# Mutating a minibinder against a tail fiber assembly protein

The starting design is a 63-residue minibinder that sets a helix and several strands against a tail fiber assembly protein from Enterobacteriaceae. All structures and binding outcomes here come from computation, not from experiment.

Target sequence: MIINNFTLSRLEQVEGYTVGHLTSEDGQDWYESQILFDENKLKIEFESNGLITRLSMDVSELWPLGKSVADIELKNIPKGVNEKGMWIFDGVNVVAIPVDYTADAIAQKKELINAASQIIEIIQDAEELDLGRIGESQNLIVWRKYRIELNRVDVSLAPDIKWPEKPSP

Starting binder: QISVKEFVKEAEEKISDGVYIAEYFSEKGYYFVFFFDENGIVGVSLKKKSKSEPSPGSIKKLN

Here is the predicted structure of the unmutated complex.
Amino acid sequence: MIINNFTLSRLEQVEGYTVGHLTSEDGQDWYESQILFDENKLKIEFESNGLITRLSMDVSELWPLGKSVADIELKNIPKGVNEKGMWIFDGVNVVAIPVDYTADAIAQKKELINAASQIIEIIQDAEELDLGRIGESQNLIVWRKYRIELNRVDVSLAPDIKWPEKPSP
Amino acid sequence: QISVKEFVKEAEEKISDGVYIAEYFSEKGYYFVFFFDENGIVGVSLKKKSKSEPSPGSIKKLN
């Protein structure tokens, strides 16, 4: 069962609350159409490009405003399917979006280097102003070594990267 | 039984980050489904009461 492109079609006041009614592109009401979905199938909520945004065995847990709904046989659901923007419904099958491991590794490397740099700056400030604690010079060495190791990470080896161990704060 | 307004107030106090669903069967016979995010109600719909379903006053975090 697939019902496409629900939009907000009317509002109803009920006990002081504004109930939204959704209507599909083929004219089906969301409230009335929920019974058309099989209770034993996985209900998927997806965008017009197929991106899966919600999964539930209970169709009433979906709110498909600007979205579509399908039910899929459980035997046809790939292992590891989730709602985290990594899965697409192509109109027949649920398929994984290829992970760009190199792009993810580049972003992780940048984040770790920036965090290490902020810590190093604080330690340097403390040393320059004679506010350093016992062991602060060694702490600076440890964090500087960590940042050097991060800079040398080869992101082309993603996802099989051996990340340097983060020093204790 | 608390009012639907009191139920919604209680539900809003439990909201943090993320999306939440709250289901409430009112004394007037409406089965409300409320959708929340950290900013409050983002949608309100109705659900048909099942003969087998209890009268819920439940709140569930959705991912």

The binder's V4, V8, F34 and I41 gather around target Y17, while its Y30 and F32 lie against target V14 and E15. Binder V44 makes a backbone hydrogen bond with target G20, and binder F35 rests on target E61, L62 and W63. A binder loop carrying K47 and K48 reaches target S60, Y31 and E32.

Each variant mutates the baseline, the best design so far, and is compared with it.

## Variant 1: V4L

Does V4L favour or disfavour binding to the target?

Prediction: It favours binding. In the binder's first helix, leucine keeps valine's contact with target Y17 and also reaches target E15. Its extra length may outweigh the loss of binder I41's contact with Y17 and binder K48's backbone hydrogen bond to target Y31. V4L enters the baseline.

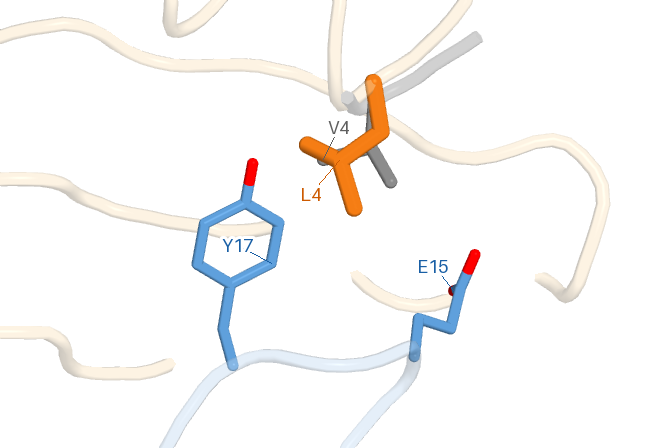
V4L beside target E15 and Y17, with the old side chain gray, the new one orange and target residues blue. Throughout, dashed lines are the polar contacts of just the one model drawn; the description keeps to bonds found in a majority of the models.

## Variant 2: E23K/F32Y

Is E23K/F32Y deleterious to binding?

Prediction: Yes, severely. In the baseline, E23 in the binder's first strand grazes target S60, and F32 in the second lies against target V14 and E15. With a charge reversed and a hydroxyl added, the binder has no reliable placement, so contacts cannot apportion blame.

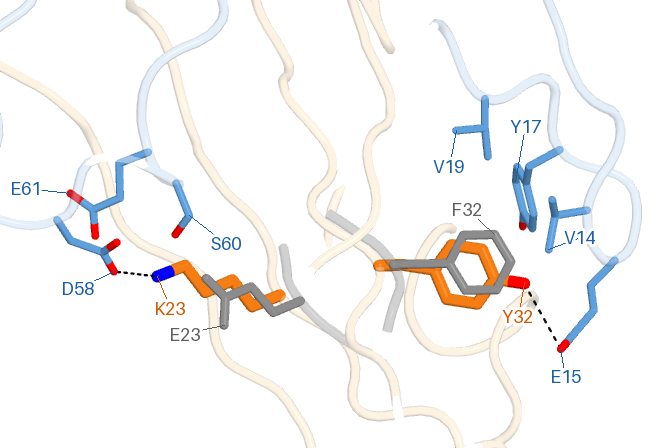
E23K/F32Y with target V14, E15, Y17, V19, D58, S60 and E61.

## Variant 3: L4Y/F32Y

Is binding increased, decreased or unchanged by L4Y/F32Y?

Prediction: Greatly decreased. Binder L4 and F32 both touch target E15, so the larger, more polar tyrosines may crowd one patch. The model finds no dependable arrangement in which to check this, and the baseline stands.

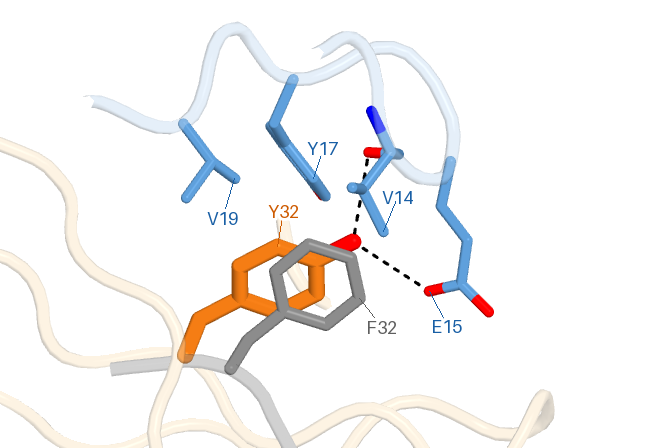
F32Y near target V14, E15, Y17 and V19.

## Variant 4: F32Y

How does F32Y alone alter recognition of the target?

Prediction: Recognition worsens sharply. Tyrosine keeps the contacts with target V14 and E15 and adds a hydrogen bond to E15. However, binder S26 loses its own hydrogen bond to E15, and binder K28 and Y30 lose touch with it. The new bond may come at its neighbours' expense.

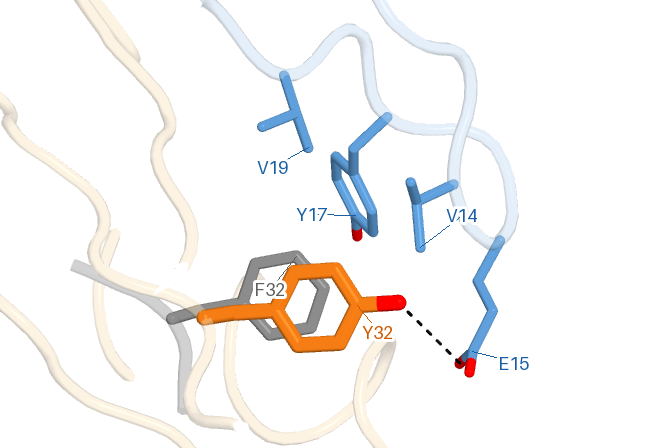
F32Y against target V14, E15, Y17 and V19.

## Variant 5: I21V/F32Y/S58T

Does I21V/F32Y/S58T help or hinder binding?

Prediction: It hinders binding greatly. Binder Y32 hydrogen-bonds to target E15 and the backbone of target V14. Valine at binder position 21 weakens the contact with target E61, and position 58 has no lasting target contact either way. F32Y alone is costly enough to account for the drop.

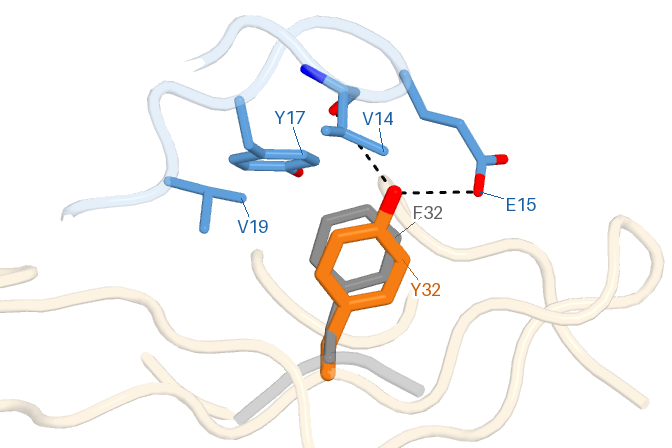
F32Y alongside target V14, E15, Y17 and V19.

## Variant 6: G43E/K48Y

Is G43E/K48Y harmful to binding?

Prediction: Yes, very. Binder Y48 lies against target Y31, E32 and I35 but gives up lysine's salt bridge to E32. In the third strand, glutamate presses on target W63, which glycine only brushes. Binder V44 loses its backbone hydrogen bond to target G20, and binder F35 leaves target L62. A bulky, charged neighbour may disturb that backbone pairing, though neither mutation is isolated.

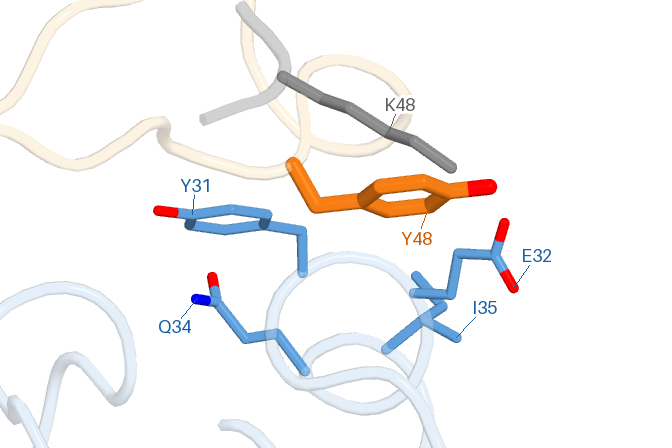
K48Y with target Y31, E32, Q34 and I35.

## Variant 7: E23K

Does E23K alone raise binding, lower it or leave it unchanged?

Prediction: It lowers binding substantially. Where glutamate grazes target S60, lysine forms salt bridges with target D58 and E61. Binder Y30 also trades packing on target E15 for a hydrogen bond. The charge pairing looks attractive, and these contacts do not explain the loss.

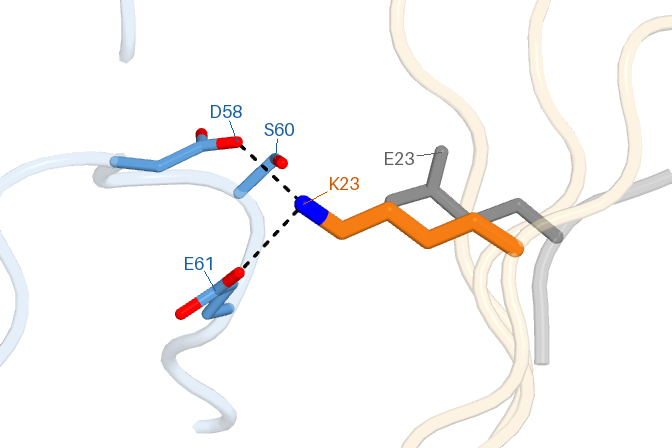
E23K near target D58, S60 and E61.

## Variant 8: K5Y/K48L

What does K5Y/K48L do to recognition?

Prediction: Recognition worsens. Helix position 5 of the binder only skims target Y17 with either side chain. Binder L48 keeps target Y31 and gains I35, but cannot form the salt bridge to E32. Losing a polar partner there may matter, although K5Y could also contribute.

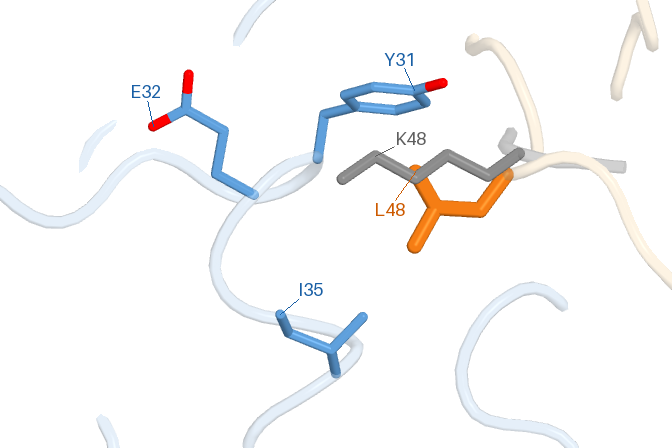
K48L beside target Y31, E32 and I35.

## Variant 9: F34A/K47Y

Does F34A/K47Y favour or disfavour binding?

Prediction: It strongly disfavours binding. Alanine removes the binder ring that rests on target Y17, and tyrosine replaces the loop lysine that hydrogen-bonds to target S60. No trustworthy complex emerges, and either change could be responsible.

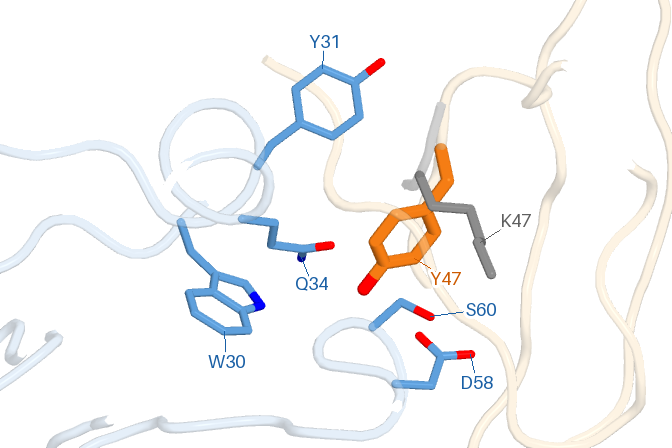
K47Y, laid onto the baseline's pose, with target W30, Y31, Q34, D58 and S60.

## Variant 10: K47G/N63H

Is K47G/N63H detrimental to binding?

Prediction: Yes. Binder G47 loses lysine's hydrogen bond and packing with target S60, leaving only glancing contacts with target Y31, Q34 and S60. The binder's last residue loses a faint contact with target E83. The missing lysine is the likelier cause, but it is not tested alone.

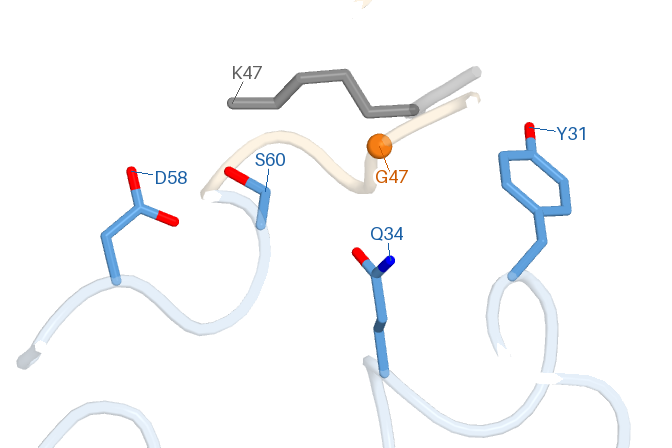
K47G near target Y31, Q34, D58 and S60.

## Variant 11: E23K/F32Y/G43A

Is binding increased, decreased or unchanged by E23K/F32Y/G43A?

Prediction: Essentially unchanged. Binder K23 pairs with target D58 and hydrogen-bonds to S60, while binder Y32 bonds to target E15, which binder S26 and K28 release. Binder A43 now sits against target W63. Only G43A separates this design from variant 2, so alanine appears to offset a large penalty, perhaps by filling a small gap. The baseline is retained.

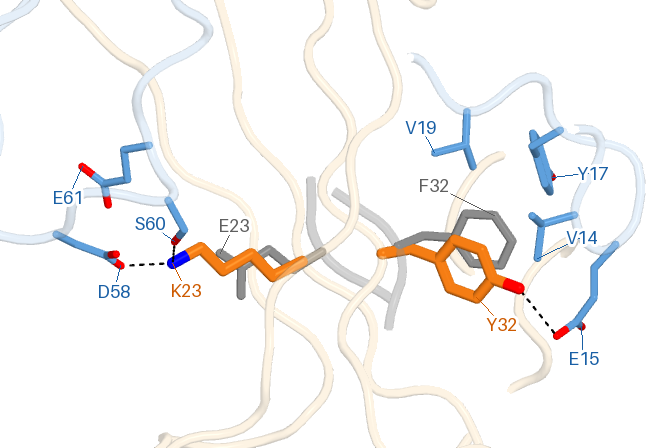
E23K and F32Y with target V14, E15, Y17, V19, D58, S60 and E61.

## Variant 12: S26Q/Y30N/L46F

How does S26Q/Y30N/L46F alter recognition?

Prediction: Recognition becomes much poorer. The mutations lengthen the binder serine that bonds to target E15, remove the ring on target V14 and E15, and enlarge the leucine on target V19 and Y31. The binder's position becomes uncertain, and their effects cannot be separated.

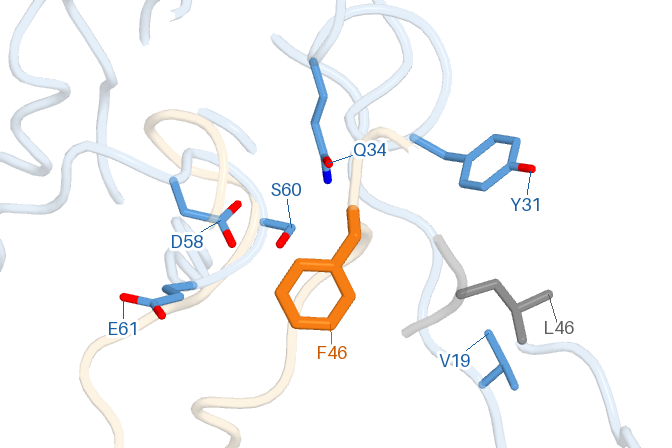
L46F, laid onto the baseline's pose, with target V19, Y31, Q34, D58, S60 and E61.

## Variant 13: Y30W/V33K/L62A

Does Y30W/V33K/L62A help or hinder binding?

Prediction: It hinders binding severely. Binder W30 keeps target V14 but loses E15, and binder A62 no longer reaches target R54. Binder K33 hydrogen-bonds to target S60, which valine only brushes, while binder K47 loses S60 and K48 leaves target Y31. The new lysine may displace this loop, though the other losses could matter too.

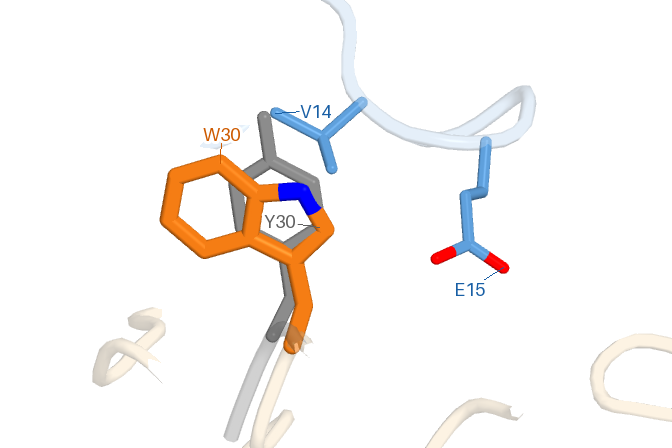
Y30W beside target V14 and E15.

## Variant 14: I21V

Is I21V alone deleterious to binding?

Prediction: No, it is about neutral. Shortening this side chain in the binder's first strand reduces packing on target E61 to a light touch, suggesting that isoleucine's extra carbon contributes little. The baseline keeps I21.

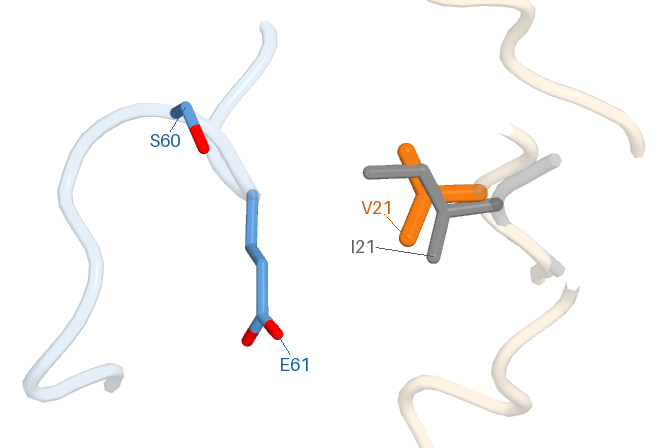
I21V near target S60 and E61.

## Variant 15: F32R/K48Y

Does F32R/K48Y raise binding, lower it or leave it unchanged?

Prediction: It lowers binding greatly. Arginine replaces the binder's nonpolar ring on target V14 and E15, and tyrosine removes its charge beside target E32. A charged group may suit the surface near V14 poorly, but no convincing complex is available to show this.

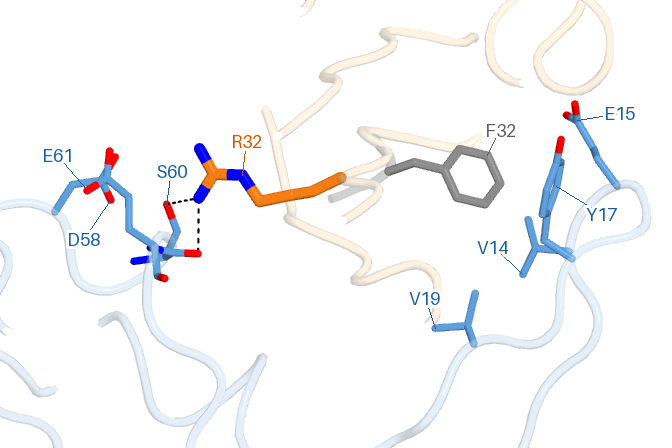
F32R with target V14, E15, Y17, V19, D58, S60 and E61.

## Variant 16: Y30K/G43A/K48R

What does Y30K/G43A/K48R do to recognition?

Prediction: Recognition improves. Binder R48 keeps the contact with target Y31 and the salt bridge to E32, and adds packing on I35 and a hydrogen bond to Y31's backbone. Binder A43 rests on target W63. Binder K30 holds target V14, although it and L4 lose target E15. The gains at 43 and 48 plausibly outweigh this, but credit is shared. All three mutations join the baseline.

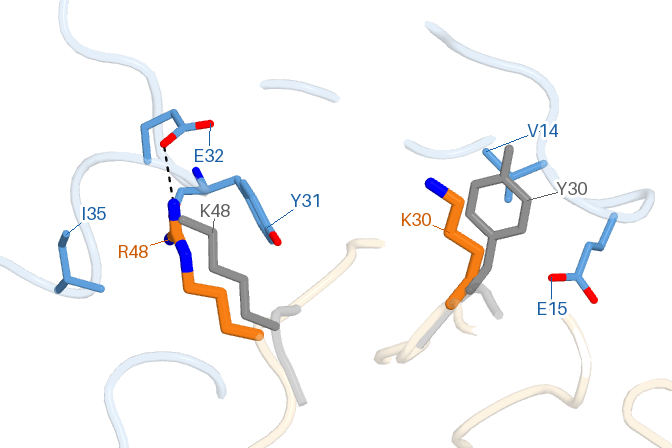
Y30K and K48R with target V14, E15, Y31, E32 and I35.

## Variant 17: F32Y

Does F32Y favour or disfavour binding in the updated baseline?

Prediction: It disfavours binding. Tyrosine keeps phenylalanine's packing and hydrogen-bonds to target E15 and the backbone of V14, while binder L4 regains E15. No neighbouring contacts are lost, so displacement cannot be the whole explanation. Burying a hydroxyl may cost more than its bonds repay.

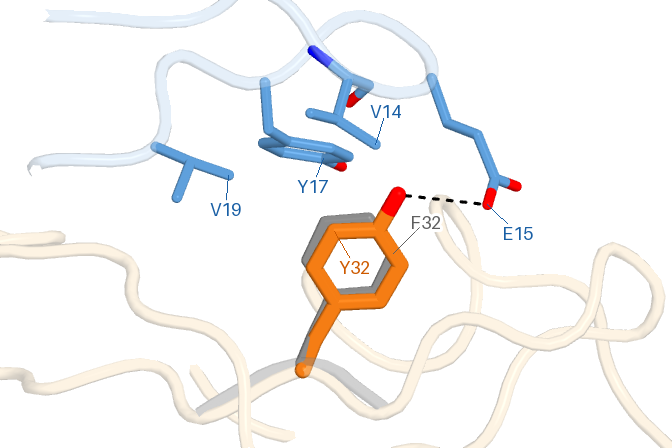
F32Y beside target V14, E15, Y17 and V19.

## Variant 18: I21F/R48H

Is I21F/R48H harmful to binding?

Prediction: No, it is advantageous. Binder F21 covers target S60 as well as E61. Binder H48 gives up the salt bridge to target E32, but keeps arginine's contacts with Y31 and I35 and hydrogen-bonds to Y31's side chain too. Binder L46 gains a backbone hydrogen bond to target Q34, and binder E23 no longer sits near the like charge of target E61. A closer fit may explain the gain, with neither mutation isolated. Both are kept.

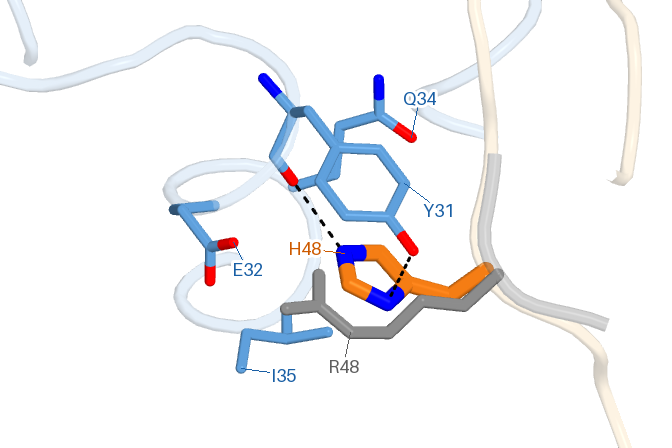
R48H with target Y31, E32, Q34 and I35.

## The resulting design

The best design carries V4L/I21F/Y30K/G43A/K48H. It is predicted to bind far better than the start, and its interface is modelled with confidence.

Final binder: QISLKEFVKEAEEKISDGVYFAEYFSEKGKYFVFFFDENGIVAVSLKHKSKSEPSPGSIKKLN

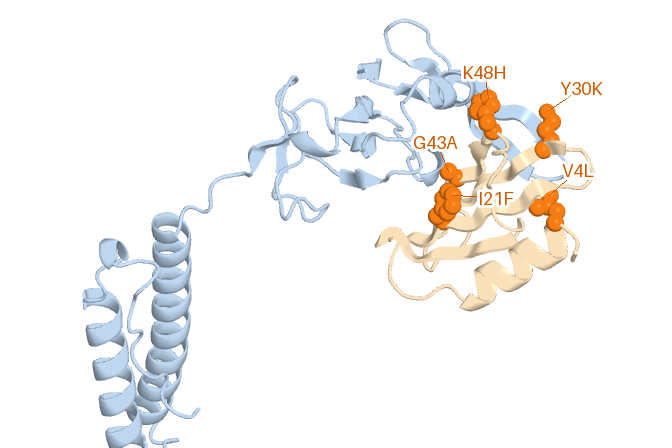
The final complex, with the target pale blue, the binder pale orange and side chains that differ from the start as orange spheres.

## What this target wants from a binder

The predictions favour nonpolar cover for the target's V14 to V19 stretch: binder L4, V8, F34 and I41 around Y17, F32 on V14 and E15, and V44 and L46 on V19. Leucine beats valine at binder position 4, and phenylalanine beats tyrosine at 32.

Near target W63, they favour a small alanine at binder position 43, alongside F35 and S45, with V44's backbone bond to target G20 intact. The best design also places binder F21 and K47 against target S60. At binder position 48, arginine and histidine, which both pack on and hydrogen-bond to target Y31, appear in the improved designs. The salt bridge to target E32 seems dispensable.

The predictions argue against F32Y and E23K as single mutations, despite their new polar bonds. They also caution against G43E, replacing K47, and leucine or tyrosine at 48, though that evidence comes only from combined mutations.